The target was a DUF4183 domain-containing protein from Bacillales, and the sequence used may represent a single domain of it.

Target sequence: MPVIKPVIVAVSSAPVSTGGVIATTVSPTVARFYAAITAAMIAGGVTTIPAASFLDDADAPVAALPVPAANGYYNVYINGILQQGGLSTLTAVSLALASGDFVEGTPVLLEVGTFGGDSTLTTQPTISAPTITIIS

The starting binder was an 81-residue minibinder: DYYLNLAESFFDEVLSMGLSKRNRRVIQAYKNKAEEDPSKETILLYLESAREFIAFNDEFEKDRDYLLSRVDDVIRIIENN

Predicted complex (target, then binder):
């Protein structure tokens, strides 16, 4: 009837991580696009500038506009004046401005920025061995 | 492939019109980009880009309603499959 059931209780120290170096880089990229507003772009109190009506920094027509992801932003300048973000809608195919009150020839600059980031372990950390203690 | 053929038919119809040199280059570039990567998403992107370009460019004023109807039909077919 009595059975000896050995009870083994082990406790472990926490491992410790020491050393290690993390290098982090931030790599911004910025693209700029220029267009002039034309009468055809203005309809129904909205001004819509198609992607191909923009010229990039190489003075070339744009096939599709970059839409920033969560790691990016865009700014719209009209006559060189930065616009509130809620007054425009950017898609890959066009920039829509929430006003039709522009004069033909009004310059619009679209700035799209993206922040890339990378973190690498340039020196490996040392992980300590835990200490095991048997308690009976 | 079927979606690319539909898009090419539309772009070629636009290109058959007497376009300015600049606007011809734009439509040709859309066709070329769809041909380079004929995925459903890319074909739709450049059809929608062409749609916006036609909708808001003075050169297409005379034929705008027809061309928008054509491109919208092609987009609808591709989106619903």
């Amino acid at each position: 009837m009595p059975v000896i059931k050995p009870v083994i209780v082990a406790v472990s120290s926490a491992p410790v991580s020491t050393g290690g170096v993390i290098a982090t880089t931030v790599s911004p990229t910025v693209a700029r696009f220029y267009a002039a507003i034309t009468a055809a772009m203005i309809a129904g109190g909205v001004t819509t500038i198609p992607a191909a009506s923009f010229l990039d920094d190489a003075d070339a027509p744009v096939a599709a506009l970059p839409v920033p992801a969560a790691n990016g932003y865009y700014n719209v300048y009209i006559n060189g004046i930065l616009q509130q973000g809620g007054l425009s809608t950017l898609t890959a195919v066009s920039l829509a401005l929430a006003s039709g009150d522009f004069v033909e020839g009004t310059p619009v600059l679209l700035e799209v920025g993206t922040f890339g980031g990378d973190s690498t372990l340039t020196t490996q950390p040392t992980i300590s061995a835990p200490t095991i203690t048997i308690i009976s | 492939d079927y979606y690319l053929n539909l898009a090419e038919s539309f772009f070629d119809e636009v290109l058959s019109m007497g376009l300015s040199k600049r606007n011809r280059r734009v439509i040709q570039a859309y066709k070329n980009k769809a041909e380079e990567d004929p995925s459903k998403e890319t074909i739709l992107l450049y059809l929608e880009s062409a749609r916006e370009f036609i909708a808001f460019n003075d050169e297409f004023e005379k034929d705008r309603d027809y061309l928008l109807s054509r491109v919208d039909d092609v987009i609808r077919i591709i989106e619903n499959n």

The site was rich in small and nonpolar side chains. It included target Ala40, Met41, Ala52 and Ser53 in helices, Thr48, Pro50 and Ser94 in strands, and loops spanning Asp59 to Ala64 and Ala92 to Val93. The binder faced it mainly with helices 2 and 3.

All structures and binding effects described here, however plausible, were computed and not measured. Each mutant carried one change to the binder and was compared with the incumbent, the best design up to that point.

## Phe56 to Ala

Binder Phe56, which lay in helix 3 against target Met41, Thr48 and Pro50, was changed to Ala. The mutant ranked far worse than the starting design and was dropped. It could not be placed reliably on the target, suggesting that the ring had helped anchor the binder.

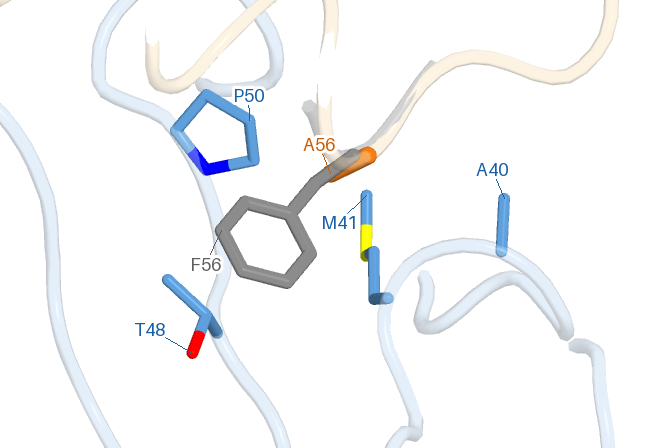
Phe56 to Ala near target Ala40, Met41, Thr48 and Pro50, with the old side chain gray, the new one orange and target residues blue. The close-ups each come from a single predicted structure, whose polar contacts are dashed; only those that persist from model to model count as bonds in the text.

## Phe56 to Arg

The same ring, over target Met41, Thr48 and Pro50, was replaced by Arg. The calculation strongly disfavored this change. Arg reached Met41 and Pro50 but not Thr48, while binder Glu52 lost target Ser94 and binder Asp58 lost target Ala40. A flexible, charged chain probably suited this largely nonpolar patch poorly.

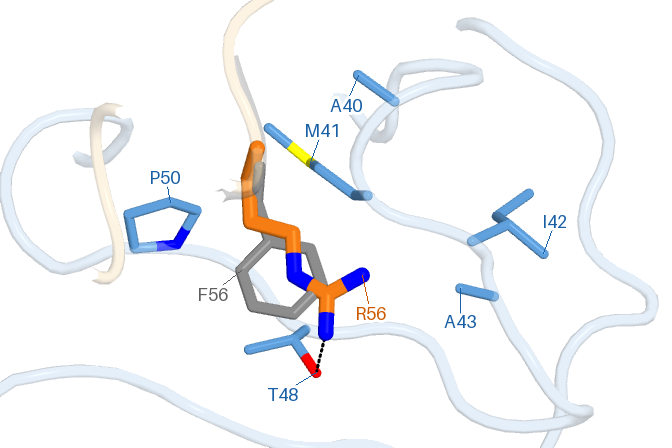
Phe56 to Arg beside target Ala40, Met41, Thr48 and Pro50.

## Leu45 to Ile

Binder Leu45 in helix 3 only grazed target Ala64, Ala92 and Val93. Changing it to Ile gave a much poorer predicted binder, so Leu stayed. Ile brushed Val93 alone, and contacts elsewhere were both gained and lost. These shifts did not explain the size of the effect.

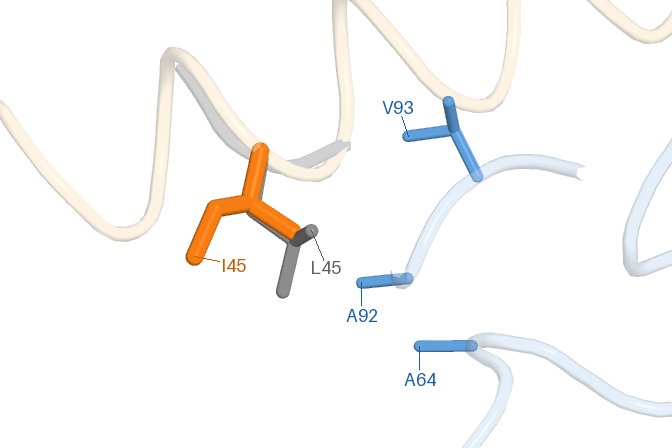
Leu45 to Ile with target Ala64, Ala92 and Val93.

## Val26 to Ala

In helix 2, binder Val26 rested on target Ala52 and was shortened to Ala. The mutant ranked better and became the incumbent. Ala made only light contact with target Ala52 and Pro61, but binder Arg22 gained packing against target Ser53 and Leu55 and a hydrogen bond to the Ser53 backbone. Binder Glu52 lost its packing with target Ser94. Removing the branched side chain may have let helix 2 settle more comfortably, and Ala also favors helices more than Val does.

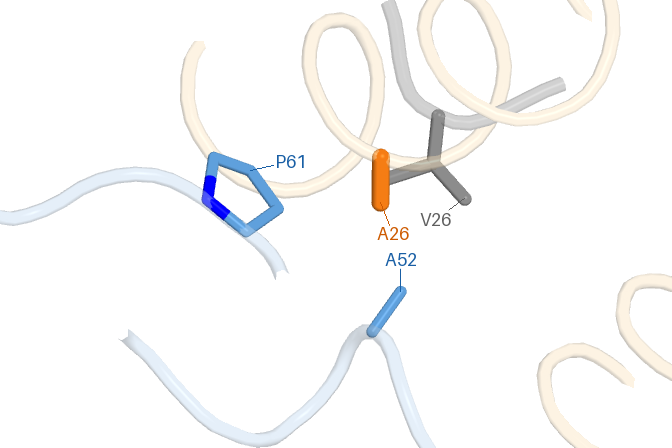
Val26 to Ala facing target Ala52 and Pro61.

## Asp58 to Asn

Binder Asp58, a loop residue, contacted target Ala40 and hydrogen-bonded to its backbone, but sat near the like charge of target Glu104. Its change to Asn was predicted to destabilize the complex and was not kept. Asn only skimmed Ala40, so the lost bond and packing apparently outweighed any relief from repulsion.

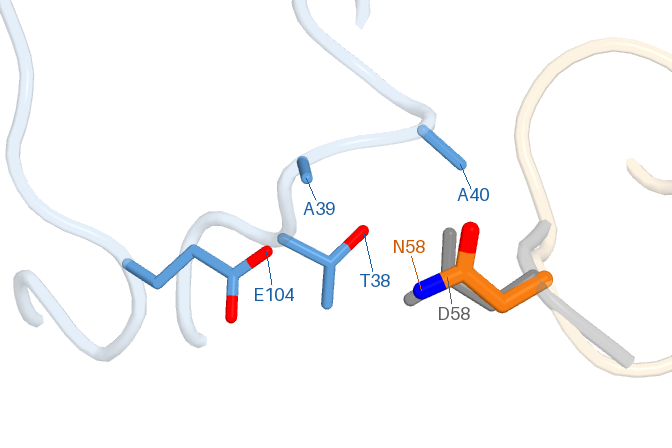
Asp58 to Asn near target Thr38, Ala39, Ala40 and Glu104.

## Lys33 to Tyr

Tyr replaced binder Lys33, which leaned from helix 2 onto target Ala63. The mutant was disfavored by the calculation. Tyr still met Ala63, but binder Tyr46 lost target Ala64 and binder Phe56 lost target Ala40. The bulky ring may have displaced helix 3 a little.

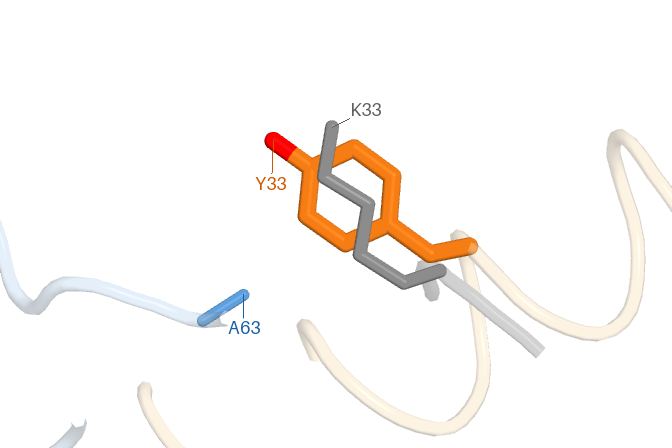
Lys33 to Tyr beside target Ala63.

## Phe53 to Trp

Binder Phe53 in helix 3 covered target Pro50 and Ala52. With Trp in its place, the design ranked far worse than the incumbent. No dependable model of the complex emerged, possibly because the larger indole did not fit the space occupied by the phenyl ring.

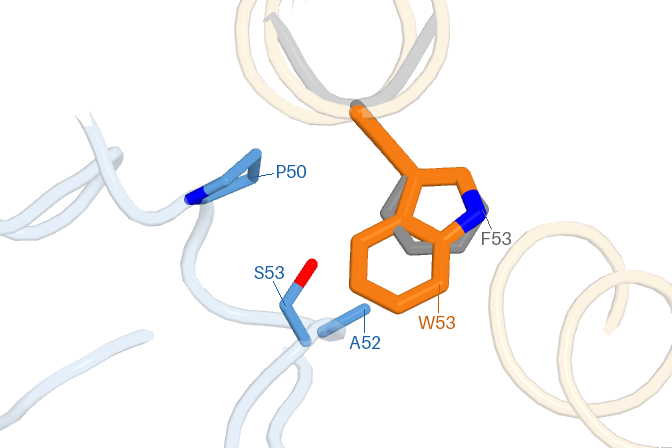
Phe53 to Trp, laid onto the earlier design's pose, with target Pro50, Ala52 and Ser53.

## Lys33 to Arg

Binder Lys33, in contact with target Ala63, was changed to Arg, preserving its charge. The result was a poorer predicted binder, and Lys was retained. Arg kept the Ala63 contact and binder Ser49 gained packing with target Val93, but binder Phe56 lost target Ala40. Positive charge alone seemed insufficient, and the slimmer tip of Lys may have fitted more easily.

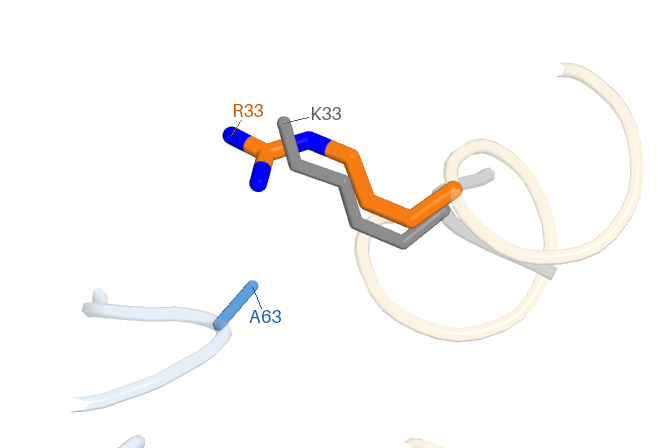
Lys33 to Arg next to target Ala63.

## Ala26 to Pro

Binder Ala26, lightly touching target Ala52 and Pro61, was changed to Pro. The mutant ranked about level with the incumbent, which stood. Pro sat more firmly against both residues, binder Arg22 traded packing with target Ser53 and Leu55 for Pro61, and binder Tyr30 gained a hydrogen bond to the target Ala63 backbone. Binder Arg25 lost its bond to target Asp59. With this compact residue, gains and losses apparently cancelled.

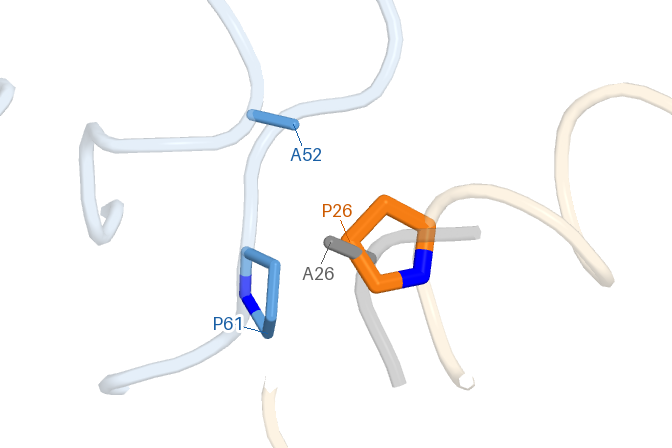
Ala26 to Pro facing target Ala52 and Pro61.

## Glu52 to Ser

Binder Glu52 in helix 3 lay against target Val93 and hydrogen-bonded to target Ser94. Its change to Ser was neither favored nor disfavored by the calculation and was not adopted. Ser made only glancing contact with target Thr48, Pro50, Val93 and Ser94. The hydrogen bond from Glu therefore seemed to bring little net benefit.

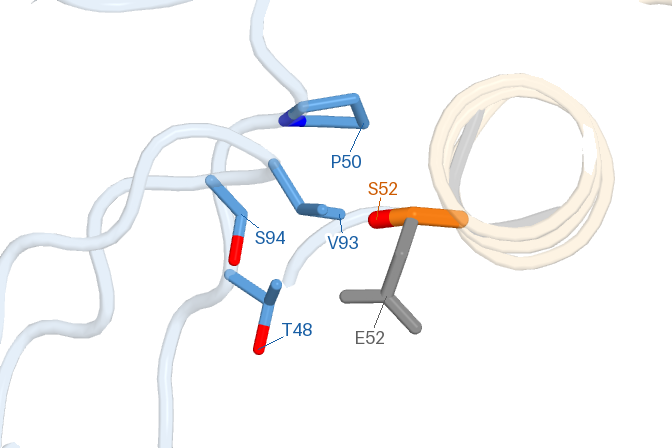
Glu52 to Ser among target Thr48, Pro50, Val93 and Ser94.

## Ala26 to Met

Met was substituted for binder Ala26, which just reached target Ala52 and Pro61. The change was predicted to destabilize the complex, and Ala remained. Met pressed against both residues, but binder Arg22 lost its hydrogen bond to target Ser53 and its packing with target Ser53 and Leu55. As with Val, extra bulk here probably came at the expense of Arg22.

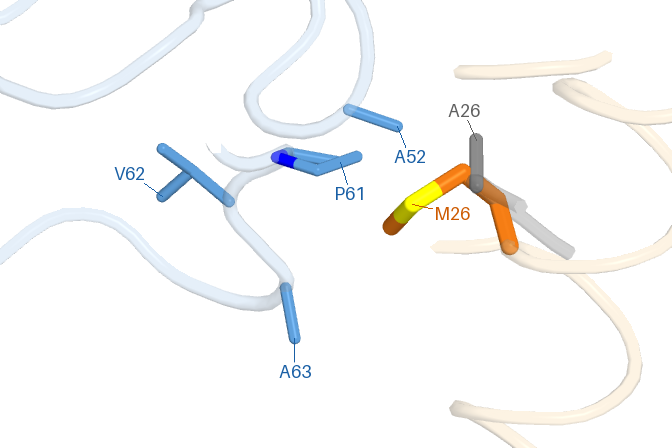
Ala26 to Met with target Ala52, Pro61, Val62 and Ala63.

## Arg25 to Glu

Binder Arg25 in helix 2 hydrogen-bonded to the backbone of target Asp59 and lay along target Pro61. Reversing its charge with Glu produced a mutant that ranked worse. Glu lost the bond and scarcely reached Pro61. It cannot donate a hydrogen bond to a backbone carbonyl, and its charge may also have been unwelcome near Asp59.

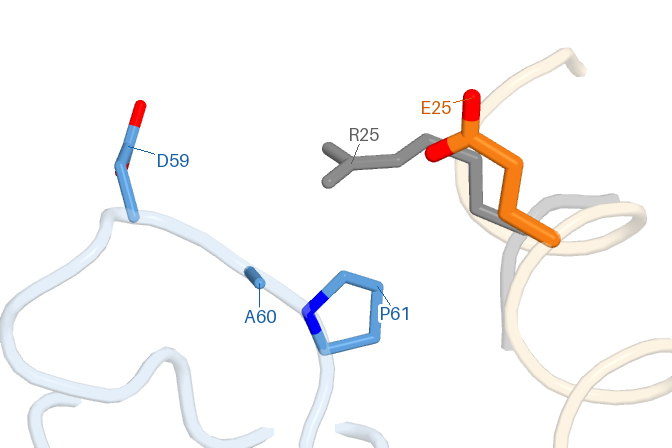
Arg25 to Glu beside target Asp59, Ala60 and Pro61.

## Phe56 to Ser

Binder Phe56, which in the incumbent spanned target Ala40, Met41, Thr48 and Pro50, was changed to Ser. This was a far poorer predicted binder. Ser retained only Met41 and Pro50, and binder Asp58 lost its hydrogen bond to target Ala40. A small polar group presumably left too much of the patch uncovered.

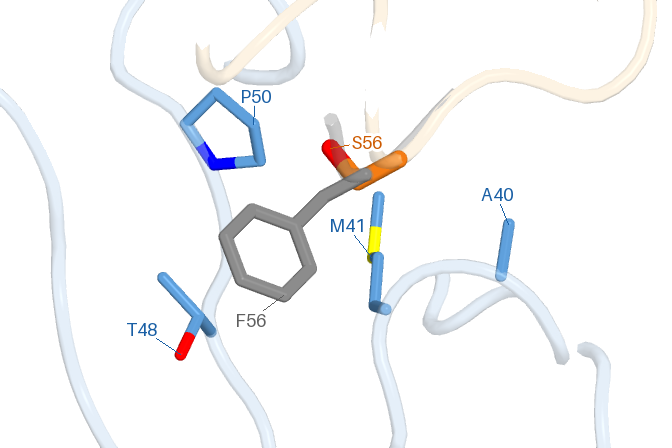
Phe56 to Ser near target Ala40, Met41, Thr48 and Pro50.

## Tyr46 to Trp

Binder Tyr46 in helix 3 rested against target Ala63 and Ala64. Replacing it with Trp was strongly disfavored by the calculation. The mutant had no reliable bound arrangement, so its contacts were unknown, but the wider ring may have crowded the target loop or the binder's own helices.

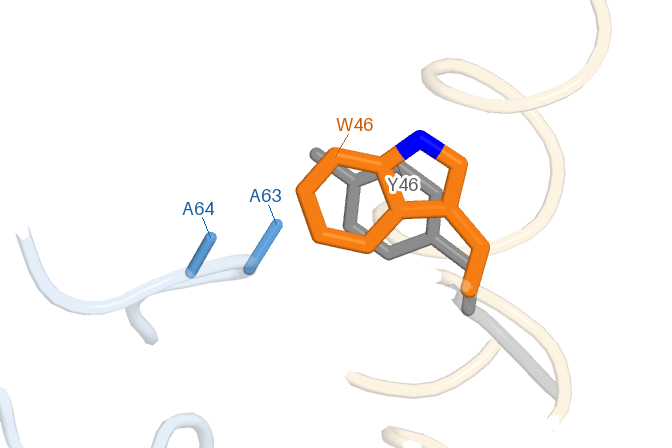
Tyr46 to Trp with target Ala63 and Ala64.

## Arg25 to Ile

Ile replaced binder Arg25, the partner of target Pro61 and the Asp59 backbone. The mutant ranked worse and was set aside. Ile preserved the Pro61 packing without the hydrogen bond, and binder Tyr30 lost its bond to the target Ala52 backbone. Nonpolar contact alone appeared unable to replace Arg.

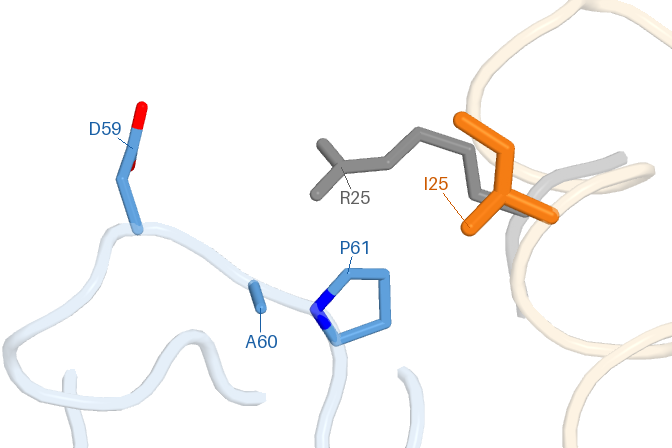
Arg25 to Ile near target Asp59, Ala60 and Pro61.

## Ser49 to Ile

Binder Ser49 in helix 3, in marginal contact with target Ala63 and Val93, was changed to Ile. The calculation disfavored the mutant. Ile packed against target Ala63, Ala64 and Val93, but binder Arg25 and Tyr30 lost their hydrogen bonds to the target backbone, and binder Phe56 lost target Ala40. The larger side chain may have acted as a wedge between the surfaces.

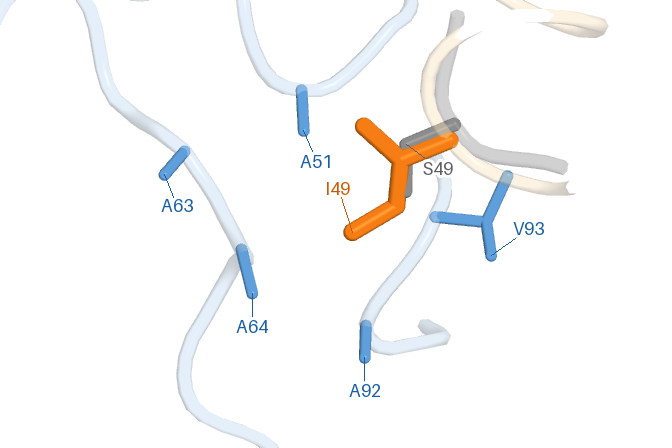
Ser49 to Ile among target Ala51, Ala63, Ala64, Ala92 and Val93.

## Arg25 to Lys

Binder Arg25, engaged with target Asp59 and Pro61, was changed to the similarly charged Lys. A poorer predicted binder resulted, and Arg was kept. Lys formed no lasting target contact, and binder Arg22 lost packing with target Ser53. Taken with Glu and Ile, this suggested that the position depended on the flat, hydrogen-bonding guanidinium group more than on charge.

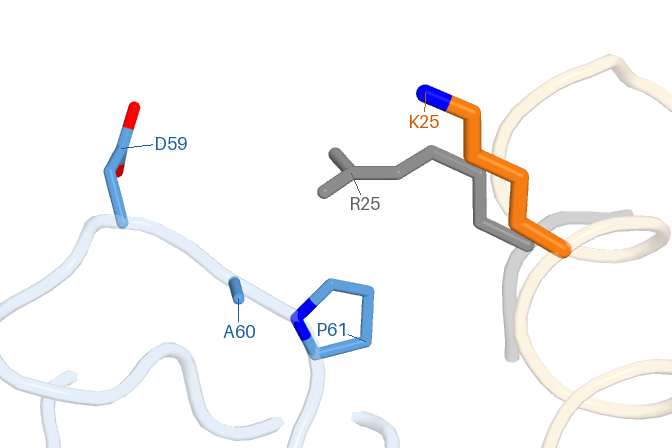
Arg25 to Lys with target Asp59, Ala60 and Pro61.

## Glu52 to Val

Val replaced binder Glu52, which contacted target Val93 and hydrogen-bonded to target Ser94. The change was predicted to stabilize the complex, and this mutant, still carrying Ala26, became the incumbent. Val gave up the hydrogen bond but nestled against target Pro50 as well as Val93. Binder Asp58 lost both its bond to target Ala40 and its proximity to target Glu104. A compact hydrophobic side chain probably matched Pro50 and Val93 better than Glu or Ser did.

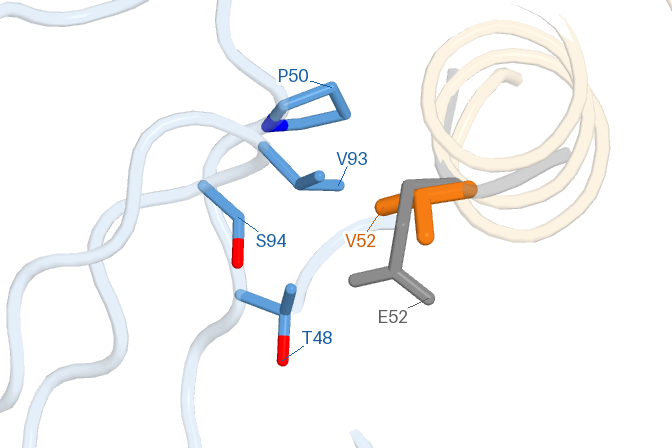
Glu52 to Val among target Thr48, Pro50, Val93 and Ser94.

## Phe56 to His

Binder Phe56, still covering target Ala40, Met41, Thr48 and Pro50, was changed to His. The mutant was a comparable predicted binder, and the incumbent was retained. His lay against Met41, Thr48 and Pro50 and hydrogen-bonded to the Ala40 backbone. Binder Asp58 regained its own bond to Ala40, along with its closeness to target Glu104. Given the results with Ala, Arg and Ser, a flat aromatic ring seemed to be the important feature.

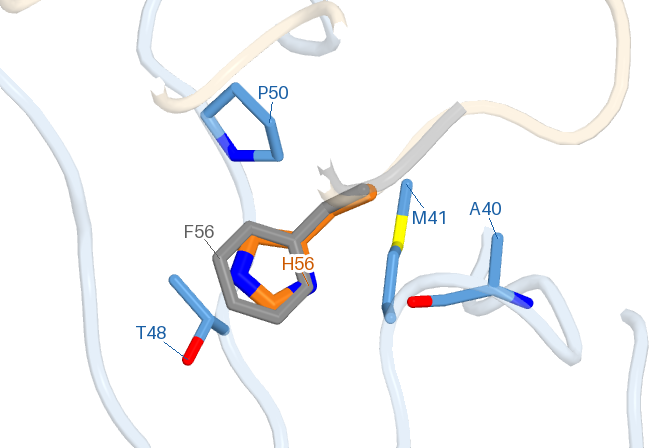
Phe56 to His beside target Ala40, Met41, Thr48 and Pro50.

## The final design and the target's preferences

The best design combined Val26 to Ala with Glu52 to Val. It ranked far better than the start, and its interface was modelled with confidence.

Final sequence: DYYLNLAESFFDEVLSMGLSKRNRRAIQAYKNKAEEDPSKETILLYLESARVFIAFNDEFEKDRDYLLSRVDDVIRIIENN

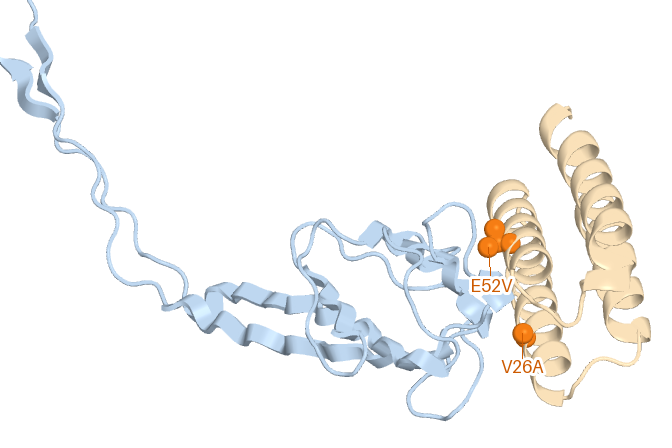
The final complex, with the target pale blue, the binder pale orange and the changed side chains, Ala26 and Val52, as orange spheres.

The predictions favored a binder that covered the target's nonpolar surface with aromatic rings from helix 3. Binder Tyr46 lay on target Ala63 and Ala64, binder Phe53 on target Pro50 and Ala52, and Phe or His at binder position 56 on target Met41, Thr48 and Pro50. At binder position 52, hydrophobic Val was preferred against target Pro50 and Val93.

Helix 2 supplied hydrogen bonds to the target backbone: binder Arg22 to target Ala52 and Ser53, binder Arg25 to target Asp59, and binder Tyr30 to target Ala52. Of these, only Arg25 was varied, and it outranked each replacement. The calculation also preferred compact Ala or Pro at binder position 26, Lys at 33, Leu over Ile at 45, and Asp over Asn at 58.

The predictions argued against removing the ring at binder position 56, enlarging 46 or 53 to Trp, and placing bulky side chains at 26, 33 or 49. At positions 26 and 49 in particular, closer local packing came with the loss of hydrogen bonds to the target backbone elsewhere.